# Antibody Fv variants against a Clostridium DUF1659 protein

The starting design was an antibody Fv that sat with its three heavy-chain CDRs across helix, strand and loop residues of a DUF1659 domain-containing protein from Clostridium. All structures and outcomes here were computed, and none was checked by experiment.

Target: MAVNNVKTSKAINLICKVGVDNDGKDILKSQRFSKIKVSATDEELYELATEVDNLLAGEMKQVVKEEKGYLLG

Starting design: VH: QITLKESGPTLVKPTQTLTLTCTFSGFGNATLIIFISWIRQPPGKALEWLASILNEEIKYNNPSLKSRLTVTKDTSKNQVVLTMTNMDPVDTATYYCARLNARLGFDYWGQGTLVTVSS VL: DIQMTQSPSSLSTSVGDRVTITCRASQGISNKLAWYQQKPGKAPKLLIYEASSLQSGVASRFSGSGSGTDFTFTISSLQPEDVATYFCQQQYGAYATFGQGTKLEIK

Folding the sequences together gives this model.
């Protein structure tokens, strides 16, 4: 394979429940945490999300990982 | 070994803006999470939390000081900067930076820096 | 905002005595309470977190209990090196508030 993925940044989005609508469905809100070093592991990213969720007294439902990089040939 | 150190002026005049820098180091390979809080203590009085920064997107200021405080984080320099406007003699205190942990509270503290506000 | 009321404000007792300090929150904070020791000219040192958990490297004579609004900090047998000011801090949410402190002296 001749193409290299050069990662430049990572971020997470925390998807938290903030309420329930009139139909009983969850109301969700995202909180982004960006500019995370590219060496961070998935375990470290999840730990970070948990720490943020605990500080915000949130009800975290999902952690979305974002990666940005260049593809160089 | 995590360490924190406050730096900045030790004497300011009333109405001036105070700028303090917290430099953190020793986080090794084990921890990604560097959340910093600023806390002050007037001589002989209780500690007062001023501000916390998780990153540039998530910051909290003490509501009683809201418009006077700005906190920024520069991860490339391992620094958090506190700016406090319109200083008054009642703001004379030792200013600490501390690591904020969701379970533990403030588990690492800098040595503190005494800032005196006088004419 | 959550106010923390600490009692007593000062205490003078003897080496070997049991020391009890209380802290009351103005609203329920679950177990989100920490206790700190501060010696003159030094930064605070974390002793107890989550009301009753002992921080690593802290002597077992220190303990904490309580939940909700009423919390207790105990030194089971006072040692000379325990002379310090002790205070509680609520960790409920993003805002922190501290008790006014208890100055502990040996008579």

H: and L: mark the binder's heavy and light chains, each numbered sequentially; unprefixed residues are the target's. In the starting model, H:Phe35, H:Leu54 and H:Leu100 covered a hydrophobic patch formed by Phe33, Leu48, Val52 and Leu55, while H:Glu57 made polar contacts with Arg32 and Ser34.

1. H:F35W enlarged the CDR-H1 ring that rested on Phe33, Leu48, Val52 and Leu55. Once it was made, the predicted interaction was severely undermined relative to the start. No reliable pose emerged, but the indole may have been too large for this patch.

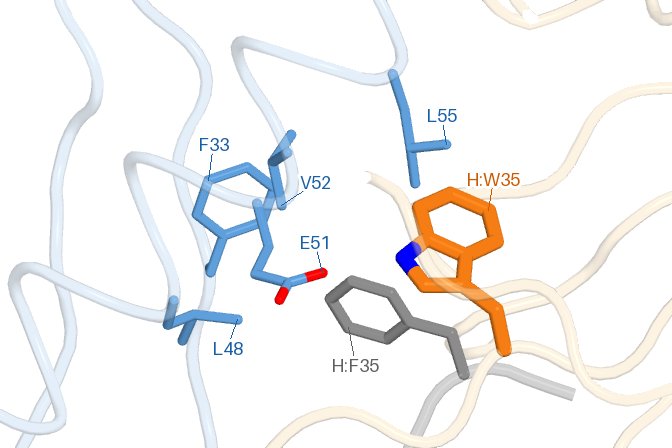
H:F35W near Phe33, Leu48 and Val52, with the old side chain gray, the new one orange and target residues blue. In every panel, a dashed line is a polar contact in that particular model; some don't hold up in repeat predictions, and the text doesn't count them.

2. H:N29L replaced a CDR-H1 asparagine that only grazed Glu44. This binder was predicted to engage the target far less tightly than the start. Its placement was uncertain, and so faint a contact did not explain the loss.

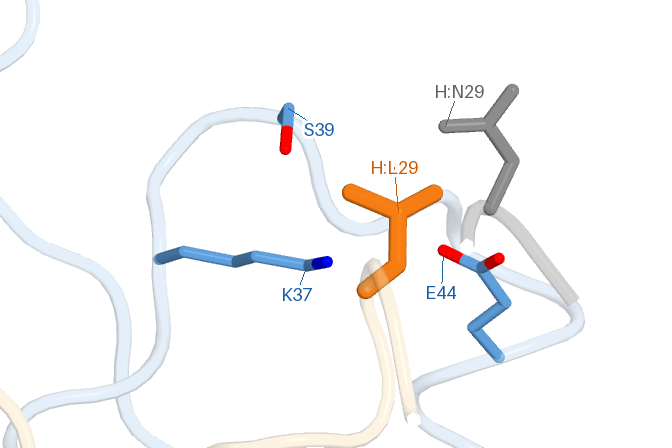
H:N29L overlaid on the earlier pose, near Lys37, Ser39 and Glu44.

3. H:L32Y/N55G/L100H altered all three heavy-chain CDRs: H:Leu32 had touched Ile36, Lys37, Ala40 and Glu44, H:Asn55 had met Phe33, and H:Leu100 had met Leu55. With these changes, predicted affinity fell steeply. The new contacts were unresolved, and no single change could be blamed.

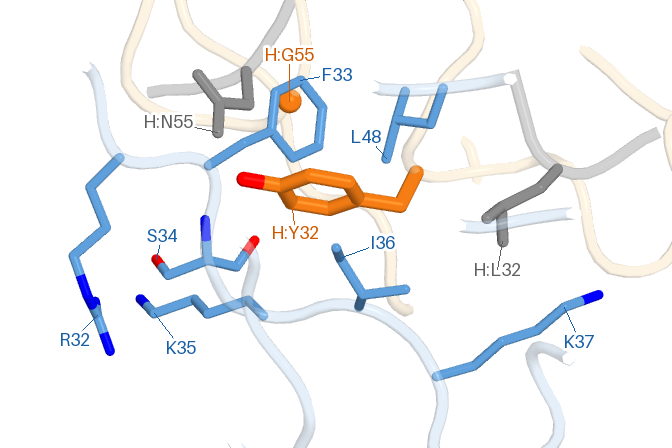
H:L32Y/N55G overlaid on the earlier pose, near Phe33, Ile36 and Lys37.

4. H:A102M lengthened a CDR-H3 alanine that lay against Asn54 and Leu55 and hydrogen-bonded to Glu51 through its backbone. The modelled association was strongly disfavored relative to the start. No dependable pose was found; a long side chain may have pushed the loop off the helix.

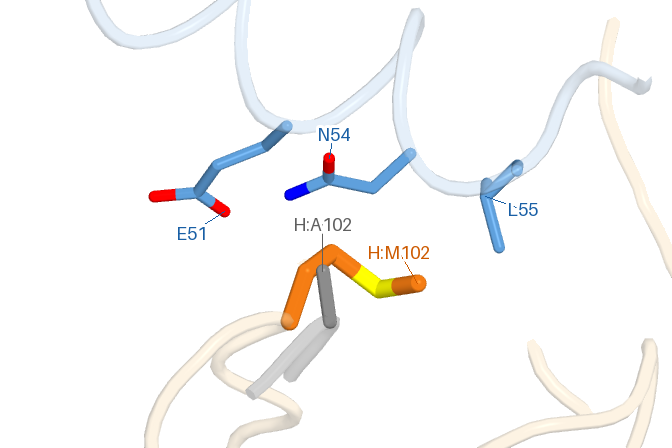
H:A102M beside Glu51, Asn54 and Leu55.

5. H:A102Q put a polar side chain at the same site by Glu51, Asn54 and Leu55. The computed interaction was again greatly undermined, with no clear placement. Since methionine and glutamine both fared badly, size probably mattered more than polarity.

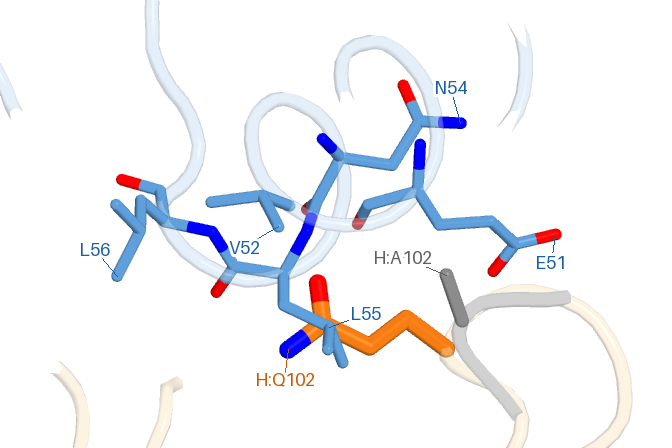
H:A102Q overlaid on the earlier pose, near Glu51, Asn54 and Leu55.

6. H:L32M/I33T/N55M changed the leucine by Ile36 and Glu44, the isoleucine on Glu47, Leu48 and Glu51, and the asparagine on Phe33. This design was expected to engage the target less tightly than the start. Its pose was unsettled. Threonine may have covered Leu48 less well, though its effect was not isolated.

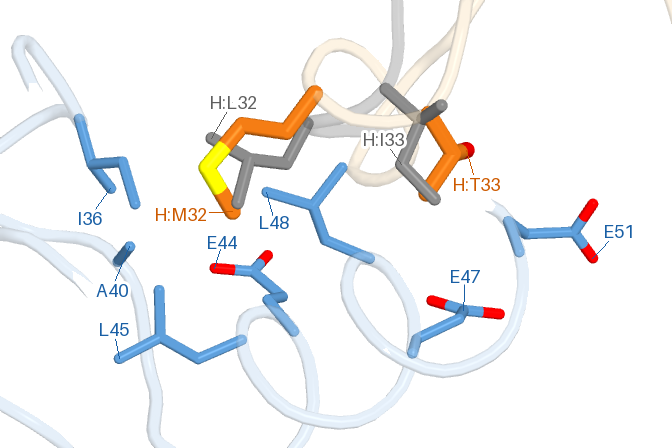
H:L32M/I33T beside Ile36, Glu44 and Leu48.

7. H:Y60W replaced the CDR-H2 tyrosine lying on Leu56. With tryptophan in place, predicted affinity dropped sharply. The complex could not be modelled with confidence; extra bulk or the missing hydroxyl could have been responsible.

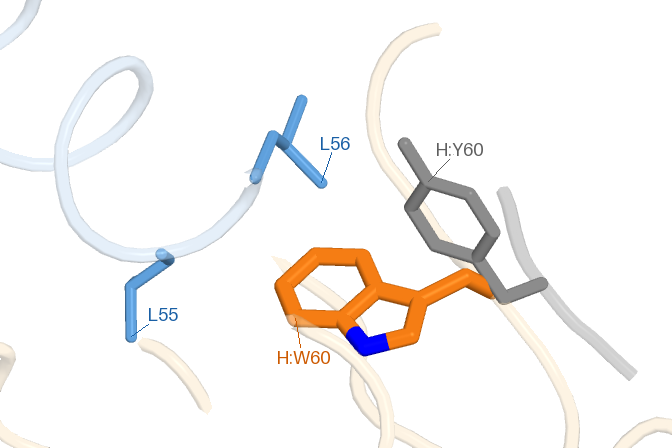
H:Y60W beside Leu55 and Leu56.

8. H:I58V trimmed a methyl group from a CDR-H2 residue touching Gln31. The predicted association was favored over the start, making this the best design so far. The valine touched Gln31 and Phe33, and H:Leu54 also reached Phe33, although H:Phe35 lost Phe33 and Leu55 and H:Glu57 lost its salt bridge to Arg32. The smaller side chain may have let CDR-H2 settle around Phe33. The change was carried forward.

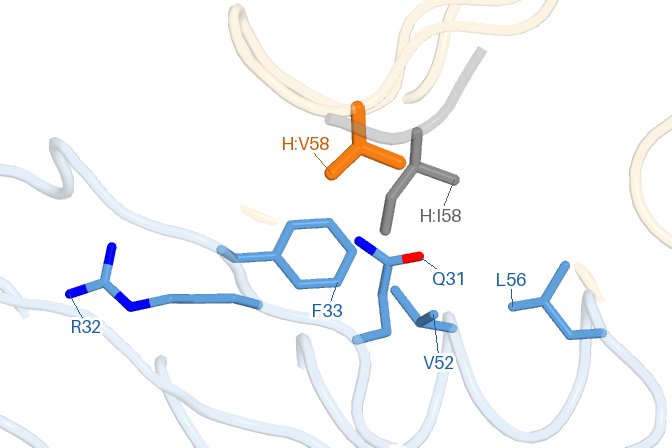
H:I58V beside Gln31, Arg32 and Phe33.

9. H:L54E put a carboxylate where leucine had contacted Phe33 and Leu55. Once it was made, the modelled interaction was much weaker than in the best design so far. No trustworthy pose resulted, plausibly because burying a charge against nonpolar side chains is costly.

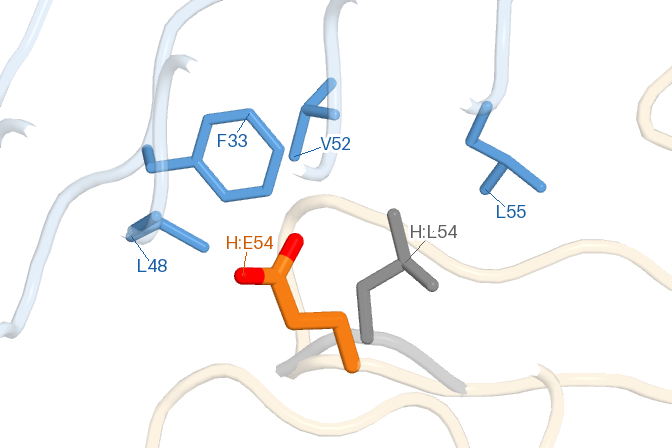
H:L54E overlaid on the earlier pose, near Phe33, Val52 and Leu55.

10. H:F35N/L54V/N55M replaced the ring on Leu48, Glu51 and Val52, the leucine on Phe33 and Leu55, and the asparagine on Phe33. This binder was predicted to engage far less tightly than the best design so far. Its contacts were undetermined, but together the changes probably removed too much cover from the hydrophobic patch.

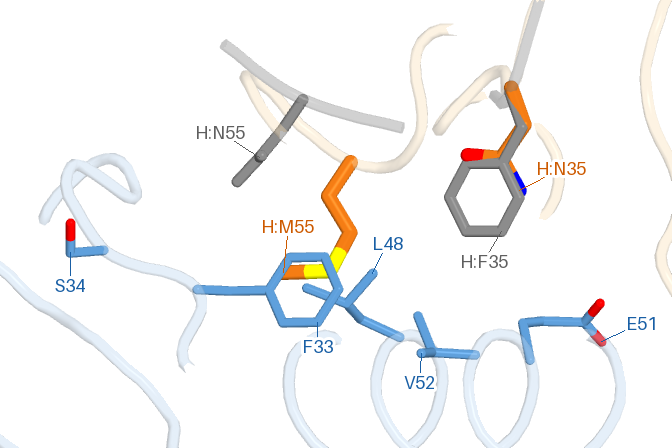
H:F35N/N55M overlaid on the earlier pose, near Phe33, Leu48 and Val52.

11. H:G28S/L32G/E57D changed a glycine without lasting target contact, the leucine on Ile36 and Glu44, and the glutamate that hydrogen-bonded to Ser34 and touched Lys35. Predicted affinity rose, and all three were carried forward in the new best design so far. H:Ser28 still made no stable contact, H:Gly32 only brushed Lys37, and H:Asp57 bonded to Ser34 but no longer to its backbone. Nearby, H:Asn29 gained a backbone hydrogen bond to Lys37, H:Ala30 met Glu44 and H:Thr31 met Ile36, while H:Ile33 left Glu47 and Glu51 and H:Ala102 left Asn54. Glycine may have let CDR-H1 rearrange along the target loop, though this design did not separate the changes.

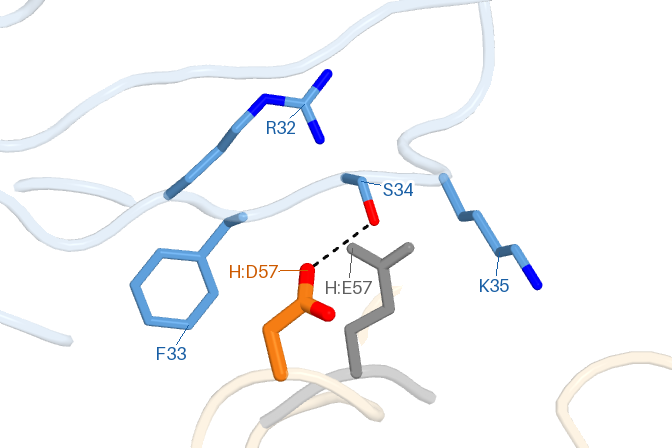
H:E57D beside Arg32, Ser34 and Lys35.

12. H:N29S shortened the residue whose backbone bonded to Lys37. The computed association was on par with the best design so far, and the change was not kept. Serine made the same bond, suggesting that the side-chain amide was dispensable.

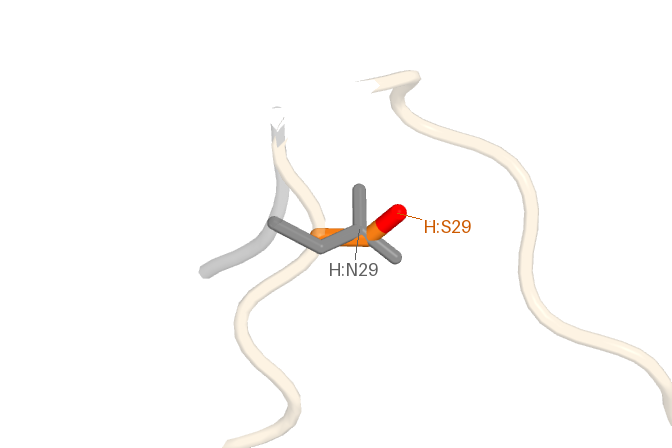
H:N29S, with no target residue close enough to be drawn.

13. H:G32Y/L54F and L:G93L enlarged the glycine near Lys37, the leucine on Phe33, Val52 and Leu55, and a CDR-L3 glycine that skimmed Leu55 and Ala57. Once they were made, the predicted interaction was badly undermined. No firm placement emerged, and crowding at any of the three sites was possible.

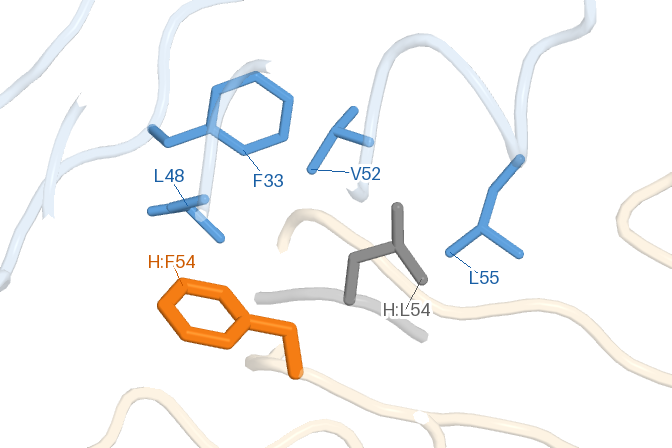
H:L54F beside Phe33, Val52 and Leu55.

14. H:D57E/V58L/A102M lengthened the aspartate bonded to Ser34, the valine on Gln31 and Phe33, and the alanine on Glu51 and Leu55. This binder was expected to engage much less tightly than the best design so far. Its pose was doubtful. H:A102M was a likely contributor, having fared badly alone.

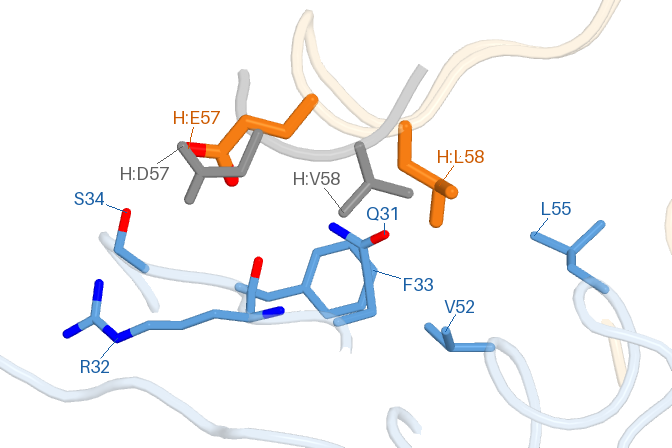
H:D57E/V58L beside Gln31, Arg32, Phe33 and Ser34.

15. H:A30V/T31S/N55I altered the alanine on Glu44, the threonine on Ile36, Glu44 and Leu48, and the asparagine that touched Phe33 and bonded to the Ser34 backbone. Computed affinity fell a long way, with no reliable pose. Serine lacks threonine's methyl and isoleucine lacks a hydrogen-bonding side chain, so either could have contributed, as could the bulkier valine.

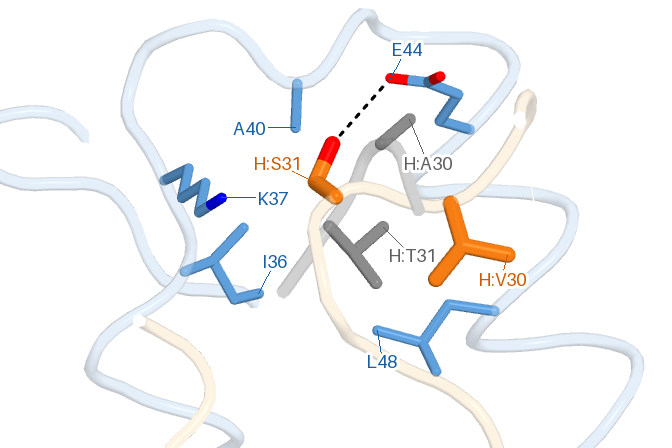
H:A30V/T31S beside Ile36, Glu44 and Leu48.

16. H:T31Q replaced only that threonine, which also shared a main-chain hydrogen bond with Lys37. The modelled association was heavily disfavored relative to the best design so far. The new contacts were unclear, but glutamine was probably too long to fit among Ile36, Glu44 and Leu48 with the backbones still paired.

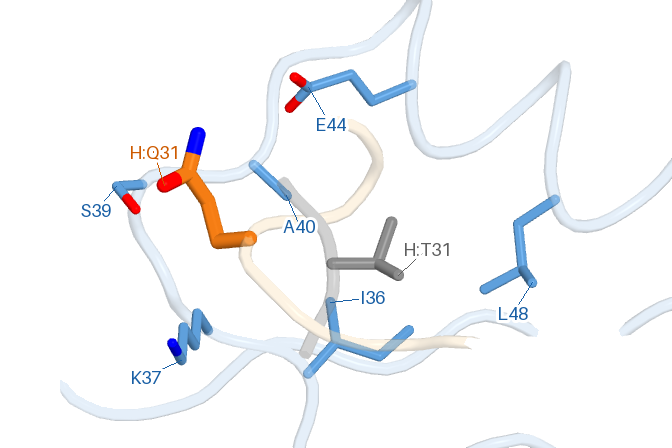
H:T31Q beside Ile36, Lys37, Glu44 and Leu48.

17. H:D57E, alone this time, added a methylene to the aspartate bonded to Ser34. Once it was made, the predicted interaction was strengthened, and the change was kept. Glutamate formed a salt bridge with Arg32 and bonded to both the side chain and backbone of Ser34, probably thanks to its longer reach. H:Ile33 gained contact with Phe33, H:Phe35 with Val52 and H:Val58 with Leu56, while H:Asn55 lost its bond to Ser34. This suggested that design 11 had owed its gain to the CDR-H1 changes.

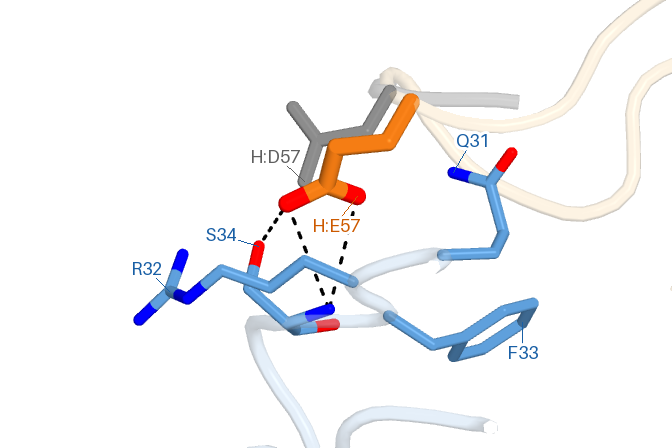
H:D57E beside Arg32 and Ser34.

Design 17 was the best overall, differing from the start by H:G28S/L32G/I58V. Its predicted binding ranked far above the start's, and its interface was modelled with moderate confidence.

Final design: VH: QITLKESGPTLVKPTQTLTLTCTFSGFSNATGIIFISWIRQPPGKALEWLASILNEEVKYNNPSLKSRLTVTKDTSKNQVVLTMTNMDPVDTATYYCARLNARLGFDYWGQGTLVTVSS VL: DIQMTQSPSSLSTSVGDRVTITCRASQGISNKLAWYQQKPGKAPKLLIYEASSLQSGVASRFSGSGSGTDFTFTISSLQPEDVATYFCQQQYGAYATFGQGTKLEIK

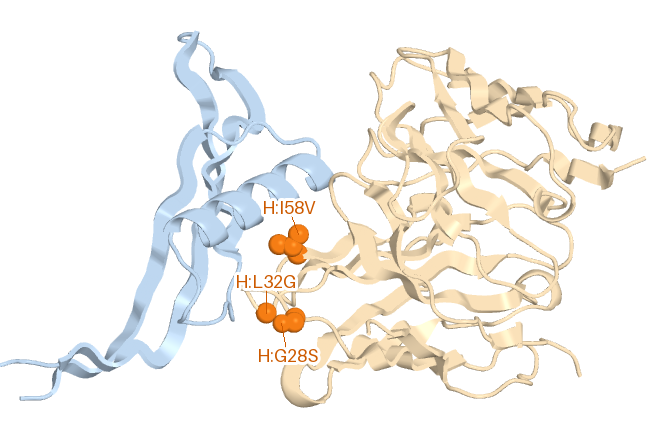
The final complex, with the target pale blue, the binder pale orange and side chains that differ from the start as orange spheres.

Against this target, the predictions favored closely fitted hydrophobic side chains over Phe33, Leu48, Val52, Leu55 and Leu56, supplied by H:Ile33, H:Phe35, H:Leu54, H:Val58, H:Tyr60, H:Leu100 and the small H:Ala102. At the basic edge they favored acids with enough reach: H:Glu57 paired with Arg32, and H:Glu56, which was never varied, with Lys35. Along the target loop they favored a compact CDR-H1, with backbone bonds to Lys37 and H:Thr31 tucked against Ile36. Asparagine or serine served at H:29, while H:Ser28 and H:Gly32 were only introduced together. They disfavored tryptophan at H:35 or H:60, long side chains at H:31 or H:102, leucine at H:29 and a negative charge at H:54.